# Substitutions in a minibinder against a bacterial SPOR domain-containing protein

The target was a bacterial SPOR domain-containing protein, possibly a single domain of it.

Target sequence: MPDTSKIINGKKFMWDFVIYESKKEAQDLMQKFKDDGFEVELIEEENKYLLYTRRVVTEIVVEGEAPV

Starting minibinder sequence: GRYRYTLEQVAAIMIEHVFRDPALYRRWRRRFARKYGPEFYARLDGPEGREAFADALHFYITQRAPRDVSFRSHAALLALVRQ

Modelled complex:
């Protein structure tokens, strides 16, 4: 089973939990992730393809009291 | 007040919340077993299981995060992992 995350260029990327048999299929999904605001790395392992994804977000703001 | 987090910090808050609640944790394990299959479920019982669970939940959070990156309260943030 592939690693569930990888550090790539100093950033943590999460596997999308799909093993792609074709490079074209992986590239199509990669573009879809990028269109949805993700950074994506395509990795080939043993004639199969994996997508490692990271959502690009500047910051998340939460109002109110601090968490316990 | 107003709290500003990175996505990793938000993920950590949500993940810790799930680990603290055994019923919520079991529900997420069942969801992952159903969604990702038996090989992943077996990984959760292994020595890297806590990290694998956290990564799966982190991926889920990034898929489901609202386009608006602000929340009215920490309870609203945690609601993303409580259903």
């Amino acid at each position: 089973m592939p690693d569930t995350s990888k550090i790539i260029n100093g950033k943590k990327f999460m596997w999308d939990f799909v093993i792609y048999e074709s490079k074209k299929e992986a590239q199509d999904l990669m573009q879809k992730f990028k269109d949805d605001g993700f950074e994506v790395e395509l990795i080939e392992e043993e004639n199969k393809y994996l997508l490692y994804t990271r959502r690009v977000v500047t910051e998340i703001v939460v109002e109110g009291e601090a968490p316990v | 007040g107003r709290y500003r987090y990175t996505l990793e910090q938000v993920a950590a808050i949500m993940i810790e919340h799930v680990f603290r609640d055994p019923a919520l944790y079991r529900r997420w394990r069942r969801r992952f077993a159903r969604k990702y299959g038996p090989e992943f479920y077996a990984r959760l019982d292994g020595p890297e299981g806590r990290e694998a669970f956290a990564d799966a939940l982190h991926f889920y959070i990034t898929q489901r995060a609202p386009r608006d990156v602000s929340f009215r309260s920490h309870a609203a943030l945690l609601a993303l992992v409580r259903q």

No binding measurements entered this work; all structures and effects were predicted.

## E39V and A52S

E39V with A52S was predicted to be detrimental to binding relative to the starting design, which served as the reference. In the binder's third helix, E39 had rested against target M1 and hydrogen-bonded to its backbone. Valine kept the contact, but its nonpolar side chain could not form the bond, a plausible cause of the decline. Binder position 52 only grazed target T4 as either alanine or serine.

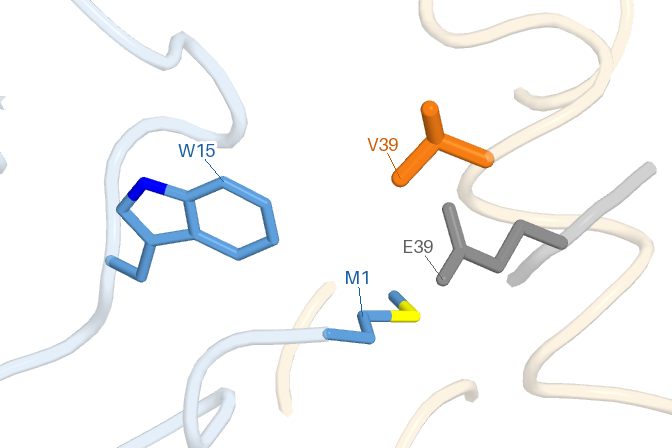
E39V beside target M1 and W15, with the old side chain gray, the new one orange and target residues blue. Throughout, dashed lines are the polar contacts of just the one model drawn; some don't hold up in repeat predictions, and the text doesn't count them.

## V69E and S70V

The V69E/S70V design was expected to bind less tightly than the reference. In this binder loop, V69 had lain against target I60 and paired its backbone with target V61, which binder S70 also touched. The variant could not be placed reliably on the target, leaving its contacts and the responsible substitution unknown.

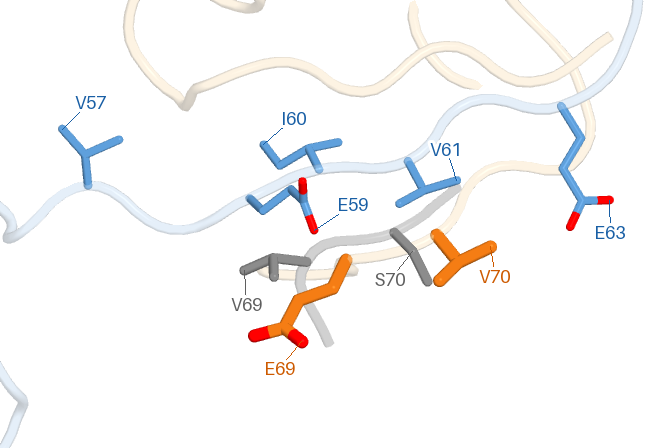
V69E and S70V with target V57, E59, I60, V61 and E63.

## R43Y and F59I

With R43Y and F59I, predicted affinity declined sharply, and no dependable complex emerged. Binder R43 had hydrogen-bonded to the backbone of target M1, while F59, in the fourth helix, had nestled among target M14, D16, F17 and F33. Isoleucine may have covered this partly aromatic patch poorly, although the loss of the arginine could also have contributed.

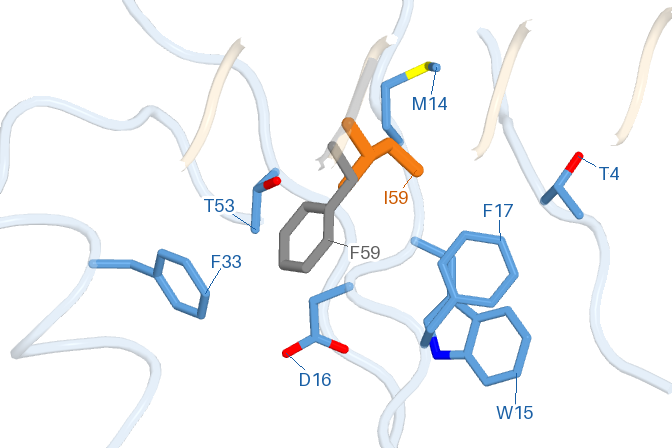
F59I among target M14, D16, F17, F33 and neighboring residues.

## R72L and L77T

Once R72L and L77T were made, the binder was predicted to bind far worse. Its loop residue R72 had only brushed target E63 and G64, and L77, in its fifth helix, had scarcely reached target V62. The variant's placement was uncertain, and such marginal contacts did not explain so large a loss.

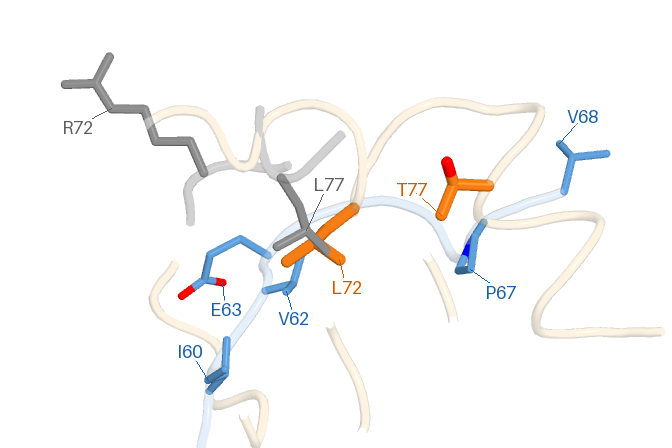
R72L and L77T laid onto the reference pose, near target I60, V62, E63, P67 and V68.

## Y5N, L7K and R43M

For modelled binding, Y5N, L7K and R43M together were strongly detrimental. On the binder's strand, Y5 had paired its backbone with target I60 and leaned on V62. Binder L7 had touched target R55, V57 and I60. No reliable pose was obtained, but polar replacements plausibly suited these largely hydrophobic partners poorly. Methionine also could not reproduce the hydrogen bond from binder R43 to target M1.

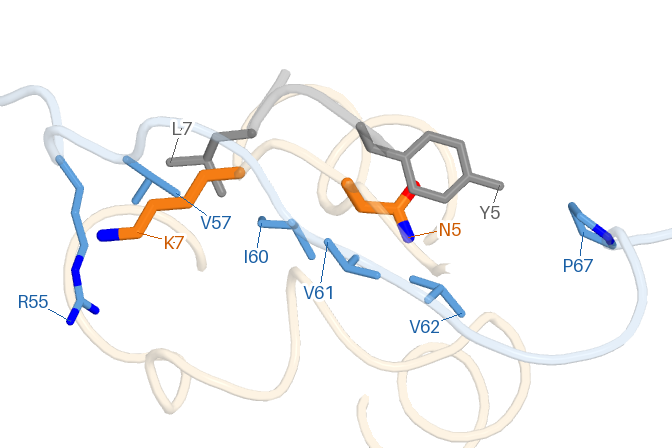
L7K and Y5N laid onto the reference pose, with target R55, V57, I60 and V62.

## R2M, E39R and F71L

The design carrying R2M, E39R and F71L was expected to bind much less tightly than the reference, and its binding mode was unresolved. The substitutions removed binder R2's salt bridge with target E63, reversed the charge facing target M1, and shrank a loop side chain that had covered target I60 and V62. Any of these could have mattered.

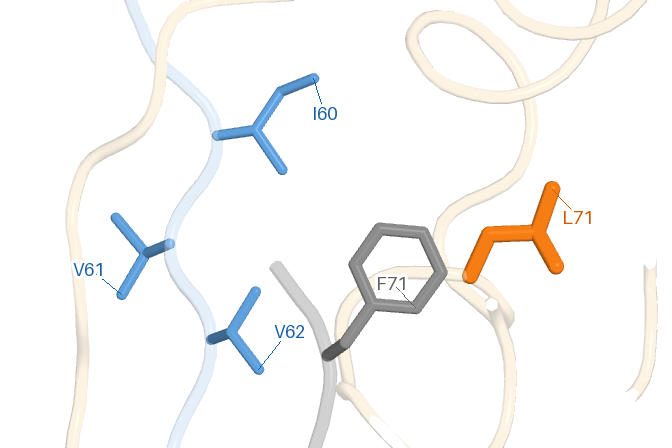
F71L superimposed on the reference pose beside target I60, V61 and V62.

## E39D, V69I and F71D

Computed affinity fell steeply with E39D, V69I and F71D, again without a trustworthy pose. The first two were conservative changes facing target M1 and I60, respectively. F71D was the likeliest culprit on chemical grounds, since it would put a carboxylate against the hydrophobic target residues I60 and V62, but its effect was not isolated.

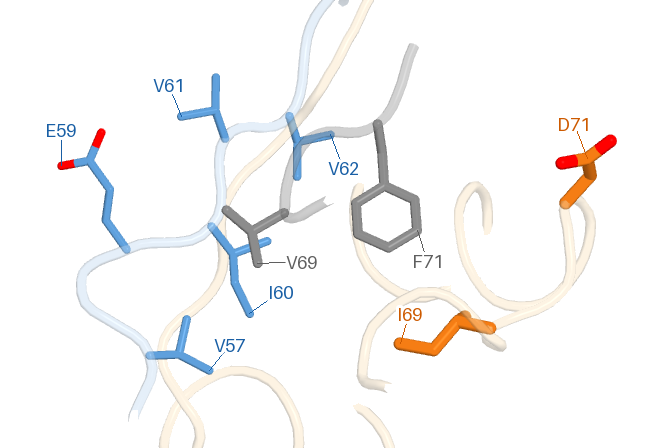
F71D and V69I laid onto the reference pose along target V57 and E59 to V62.

## F59R

With F59R alone, the binder was predicted to bind worse. Arginine retained contact with target D16 and F17 and hydrogen-bonded to the backbone of target W15 and D16, but gave up M14 and F33. Binder A56 also lost target F17, while binder D55 gained target M14. The new polar bonds apparently did not compensate for losing the ring's hydrophobic coverage.

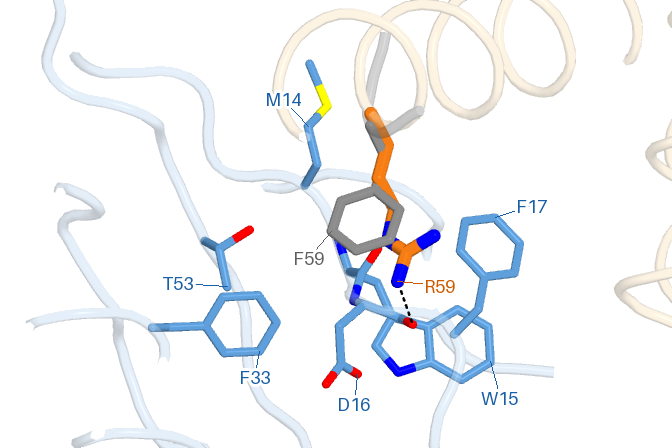
F59R with target M14, W15, D16, F17, F33 and T53.

## A52S and Q63Y

As far as predicted binding went, A52S with Q63Y was neutral. Binder S52 remained at the fringe of target T4. In the same helix, Q63 had only skirted target F33, F38 and R55, whereas tyrosine settled against F33. Binder R67 also gained a salt bridge with target D36. These additions brought no clear advantage, and the reference was retained.

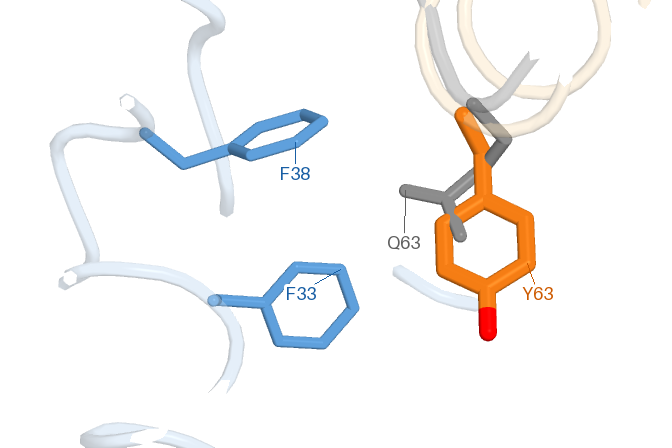
Q63Y beside target F33 and F38.

## A56I

The A56I design was expected to bind less tightly than the reference. Both side chains met target F17 from the binder's fourth helix. Elsewhere, binder Y3 lost its hydrogen bond to target A66, binder R43 switched its bond from target M1 to P2, and the backbone of binder P66 gained one to target R55. The extra bulk may have nudged the partners out of their best fit.

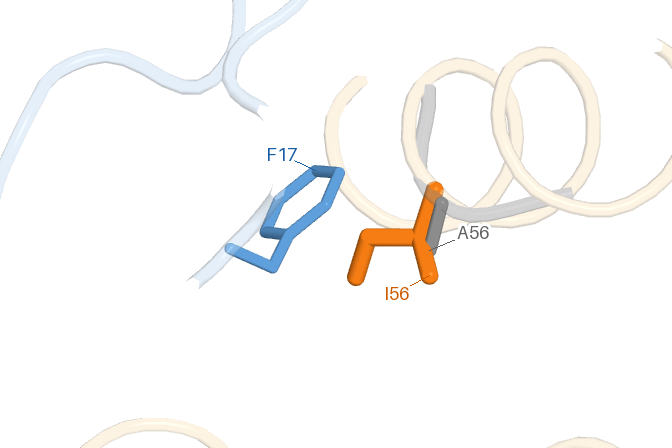
A56I against target F17.

## E39V

For E39V by itself, modelled affinity declined. Valine again touched target M1 without bonding to its backbone, and a new hydrogen bond from binder R43 to target P2 did not offset the loss. This suggested that the glutamate's polar end mattered, and that E39V could account for the earlier decline alongside A52S.

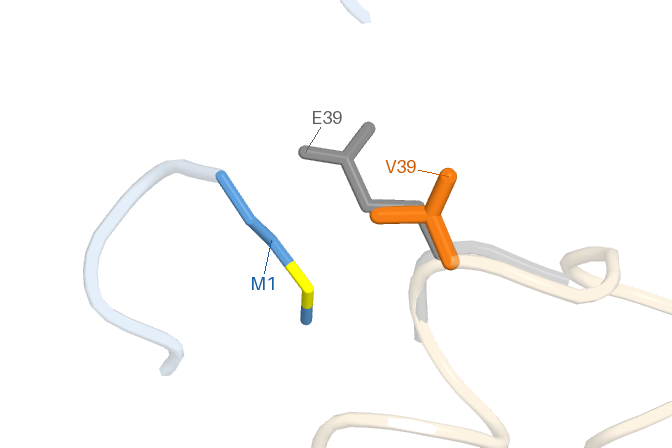
E39V next to target M1.

## L7I and T62S

When L7I and T62S were made, the binder was predicted to bind far better, and this design became the reference. In the binder's first helix, I7 kept the contact with target I60 but dropped those with R55 and V57. Binder T62 had touched target R55 and hydrogen-bonded to it through its backbone; the smaller serine lay against target F38 instead.

Removing a methyl group and shifting a branch point may have let the helices seat more comfortably. The contacts alone did not explain the size of the gain, and neither substitution could be credited separately.

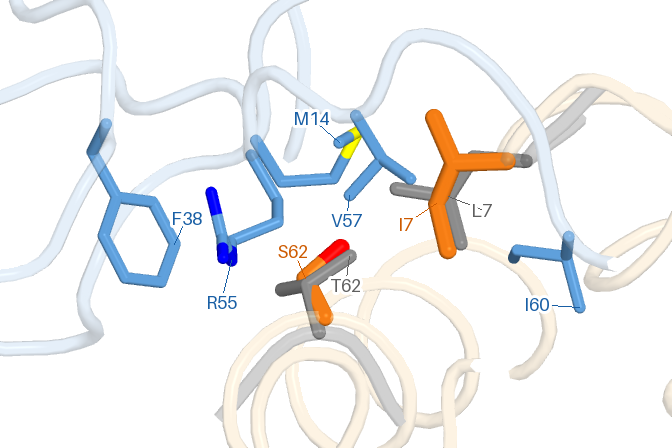
L7I and T62S with target M14, F38, R55, V57 and I60.

## R67K

In terms of computed binding, R67K was neutral and was not carried forward. This binder loop position had made no persistent target contact as arginine, and lysine only brushed target R55. Exchanging positive side chains at the periphery seemed to matter little.

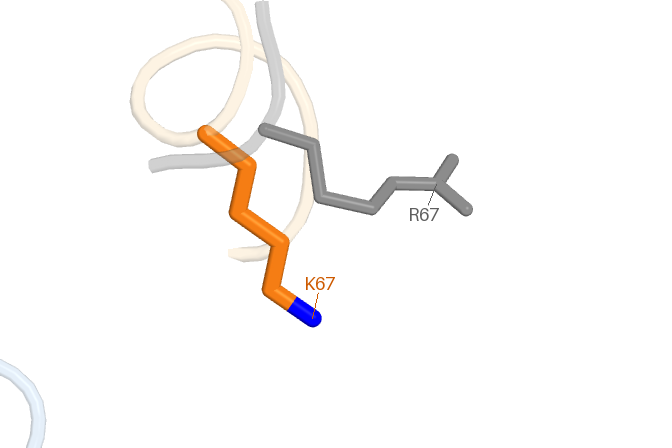
R67K, with no target residue close enough to be drawn.

## Y36V, R43E and A65V

The Y36V/R43E/A65V design was expected to bind less tightly than the reference. In the binder's second helix, V36 kept target F17 and added W15. Binder V65 gained contact with target I60 and a hydrogen bond from its own backbone to target R55. However, binder E43 and E39 both lacked the earlier bonds to the backbone of target M1. Weaker anchoring of the target's amino terminus may have outweighed the gains.

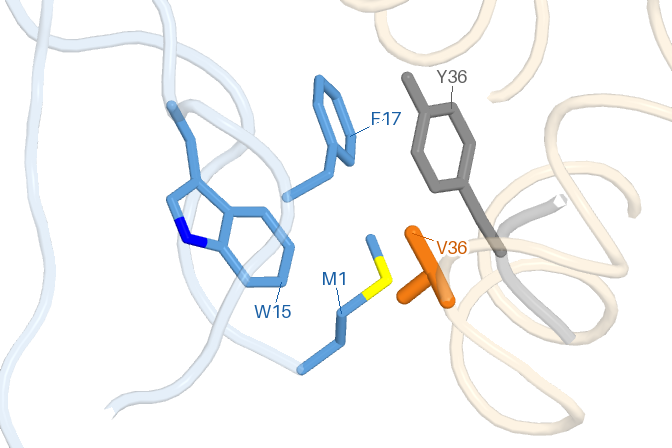
Y36V with target M1, W15 and F17.

## A65L

With A65L, predicted affinity improved, and the design became the reference. The binder's loop alanine had scarcely reached target R55, whereas the backbone of L65 hydrogen-bonded to it. Binder S62 also gained contact with target R55, and binder R67 paired its backbone with target T58. Leucine therefore seemed to act by settling the loop against the target, more than through contacts of its own side chain.

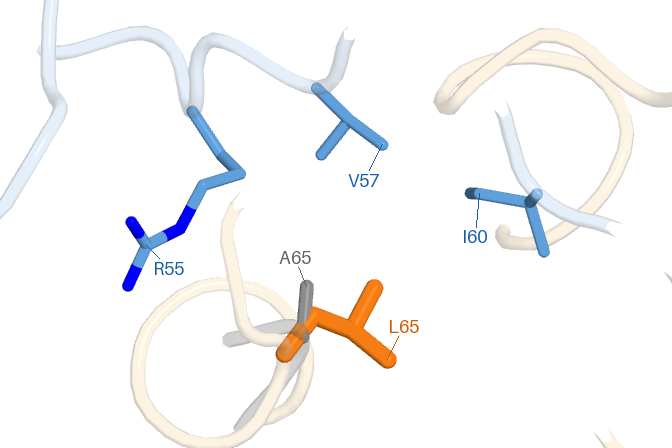
A65L near target R55, V57 and I60.

## T6F and Q63D

After T6F and Q63D, the binder was predicted to bind far worse and could not be positioned with confidence. Binder T6 had only grazed target I60, and binder Q63 had been similarly peripheral to target F38 and R55. A bulky ring just after the binder's strand, or a charge beside the target's aromatic surface, might have been disruptive, but the old contacts did not settle the cause.

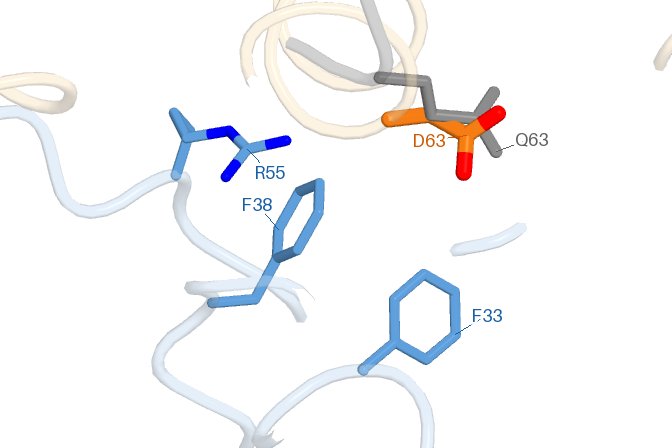
Q63D laid onto the reference pose near target F33, F38 and R55.

## R2V, L65I and V69E

For modelled binding, R2V, L65I and V69E together were beneficial, giving a new reference. Binder V2 gave up the salt bridge with target E63 and only skimmed V61 and V62. Binder I65 kept its backbone bond to target R55 and added contacts with R55 and I60. Binder E69 moved from target I60 to V57 while preserving the backbone pairing with V61. Elsewhere, binder F59, S62 and R67 lost their links to target M14, R55 and T58, respectively.

Isoleucine may have taken over the coverage of target I60, making glutamate acceptable at binder position 69. That would fit the poorer result of V69E with S70V, although the individual contributions remained unresolved.

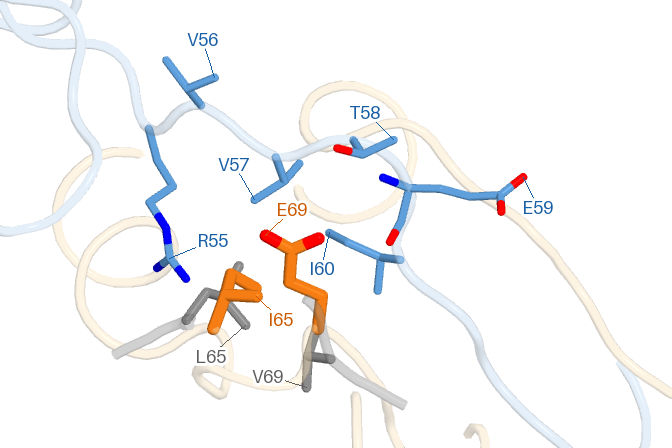
V69E and L65I along target R55 to I60.

## F71N

The F71N design was expected to bind less tightly than the reference, which was kept. Binder F71 had covered target I60 and V62 and paired its backbone with V61 and E63; asparagine merely grazed E63. Binder E69 lost its hold on target V57 and V61, and binder I65 no longer rested against target R55. New hydrogen bonds from binder R67 to target D36 and from binder R72 to target E63 did not compensate. The ring thus appeared to anchor the surrounding loop.

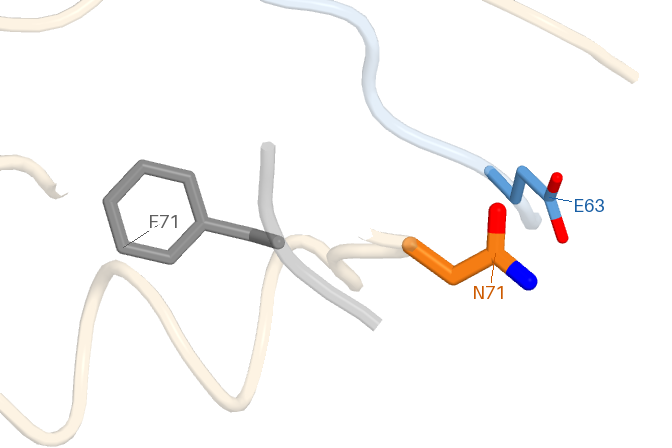
F71N near target E63, with the previous binder laid onto the new pose.

## The final design and the target's preferences

The best design carried R2V, L7I, T62S, A65I and V69E. It was predicted to bind far better than the starting design, through a confidently modelled interface.

Final sequence: GVYRYTIEQVAAIMIEHVFRDPALYRRWRRRFARKYGPEFYARLDGPEGREAFADALHFYISQRIPRDESFRSHAALLALVRQ

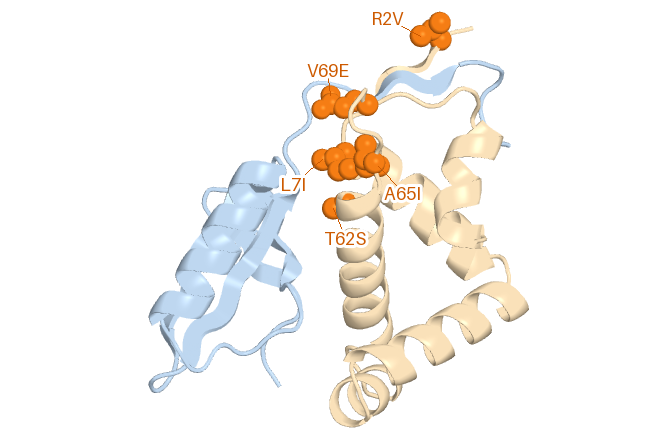
The final complex, with the target pale blue, the binder pale orange and side chains that differ from the start as orange spheres.

The predictions favored a binder that held the target's I60–E63 strand through backbone pairing from positions 3, 5, 69 and 71. Hydrophobic side chains at binder Y5, I7, V10, I65 and F71 covered target I60 and V62, and every design replacing F71 fared worse. Near target R55 and F38, the favored arrangement was serine at binder position 62, introduced together with I7, and a large aliphatic residue at 65. Binder R4 and E8 formed salt bridges with target E59 and R54, although neither was varied.

Around target F17 and F33, the predictions favored an aromatic ring at binder position 59 and a small residue at 56. At the target's amino terminus, they favored binder E39 and R43 as hydrogen-bonding partners for the M1 backbone, while the unvaried binder D55 engaged target T4, S5 and K12. They argued against polar replacements for F59 or F71, added bulk at 56, and loss of the bonds to target M1, even when new contacts appeared elsewhere.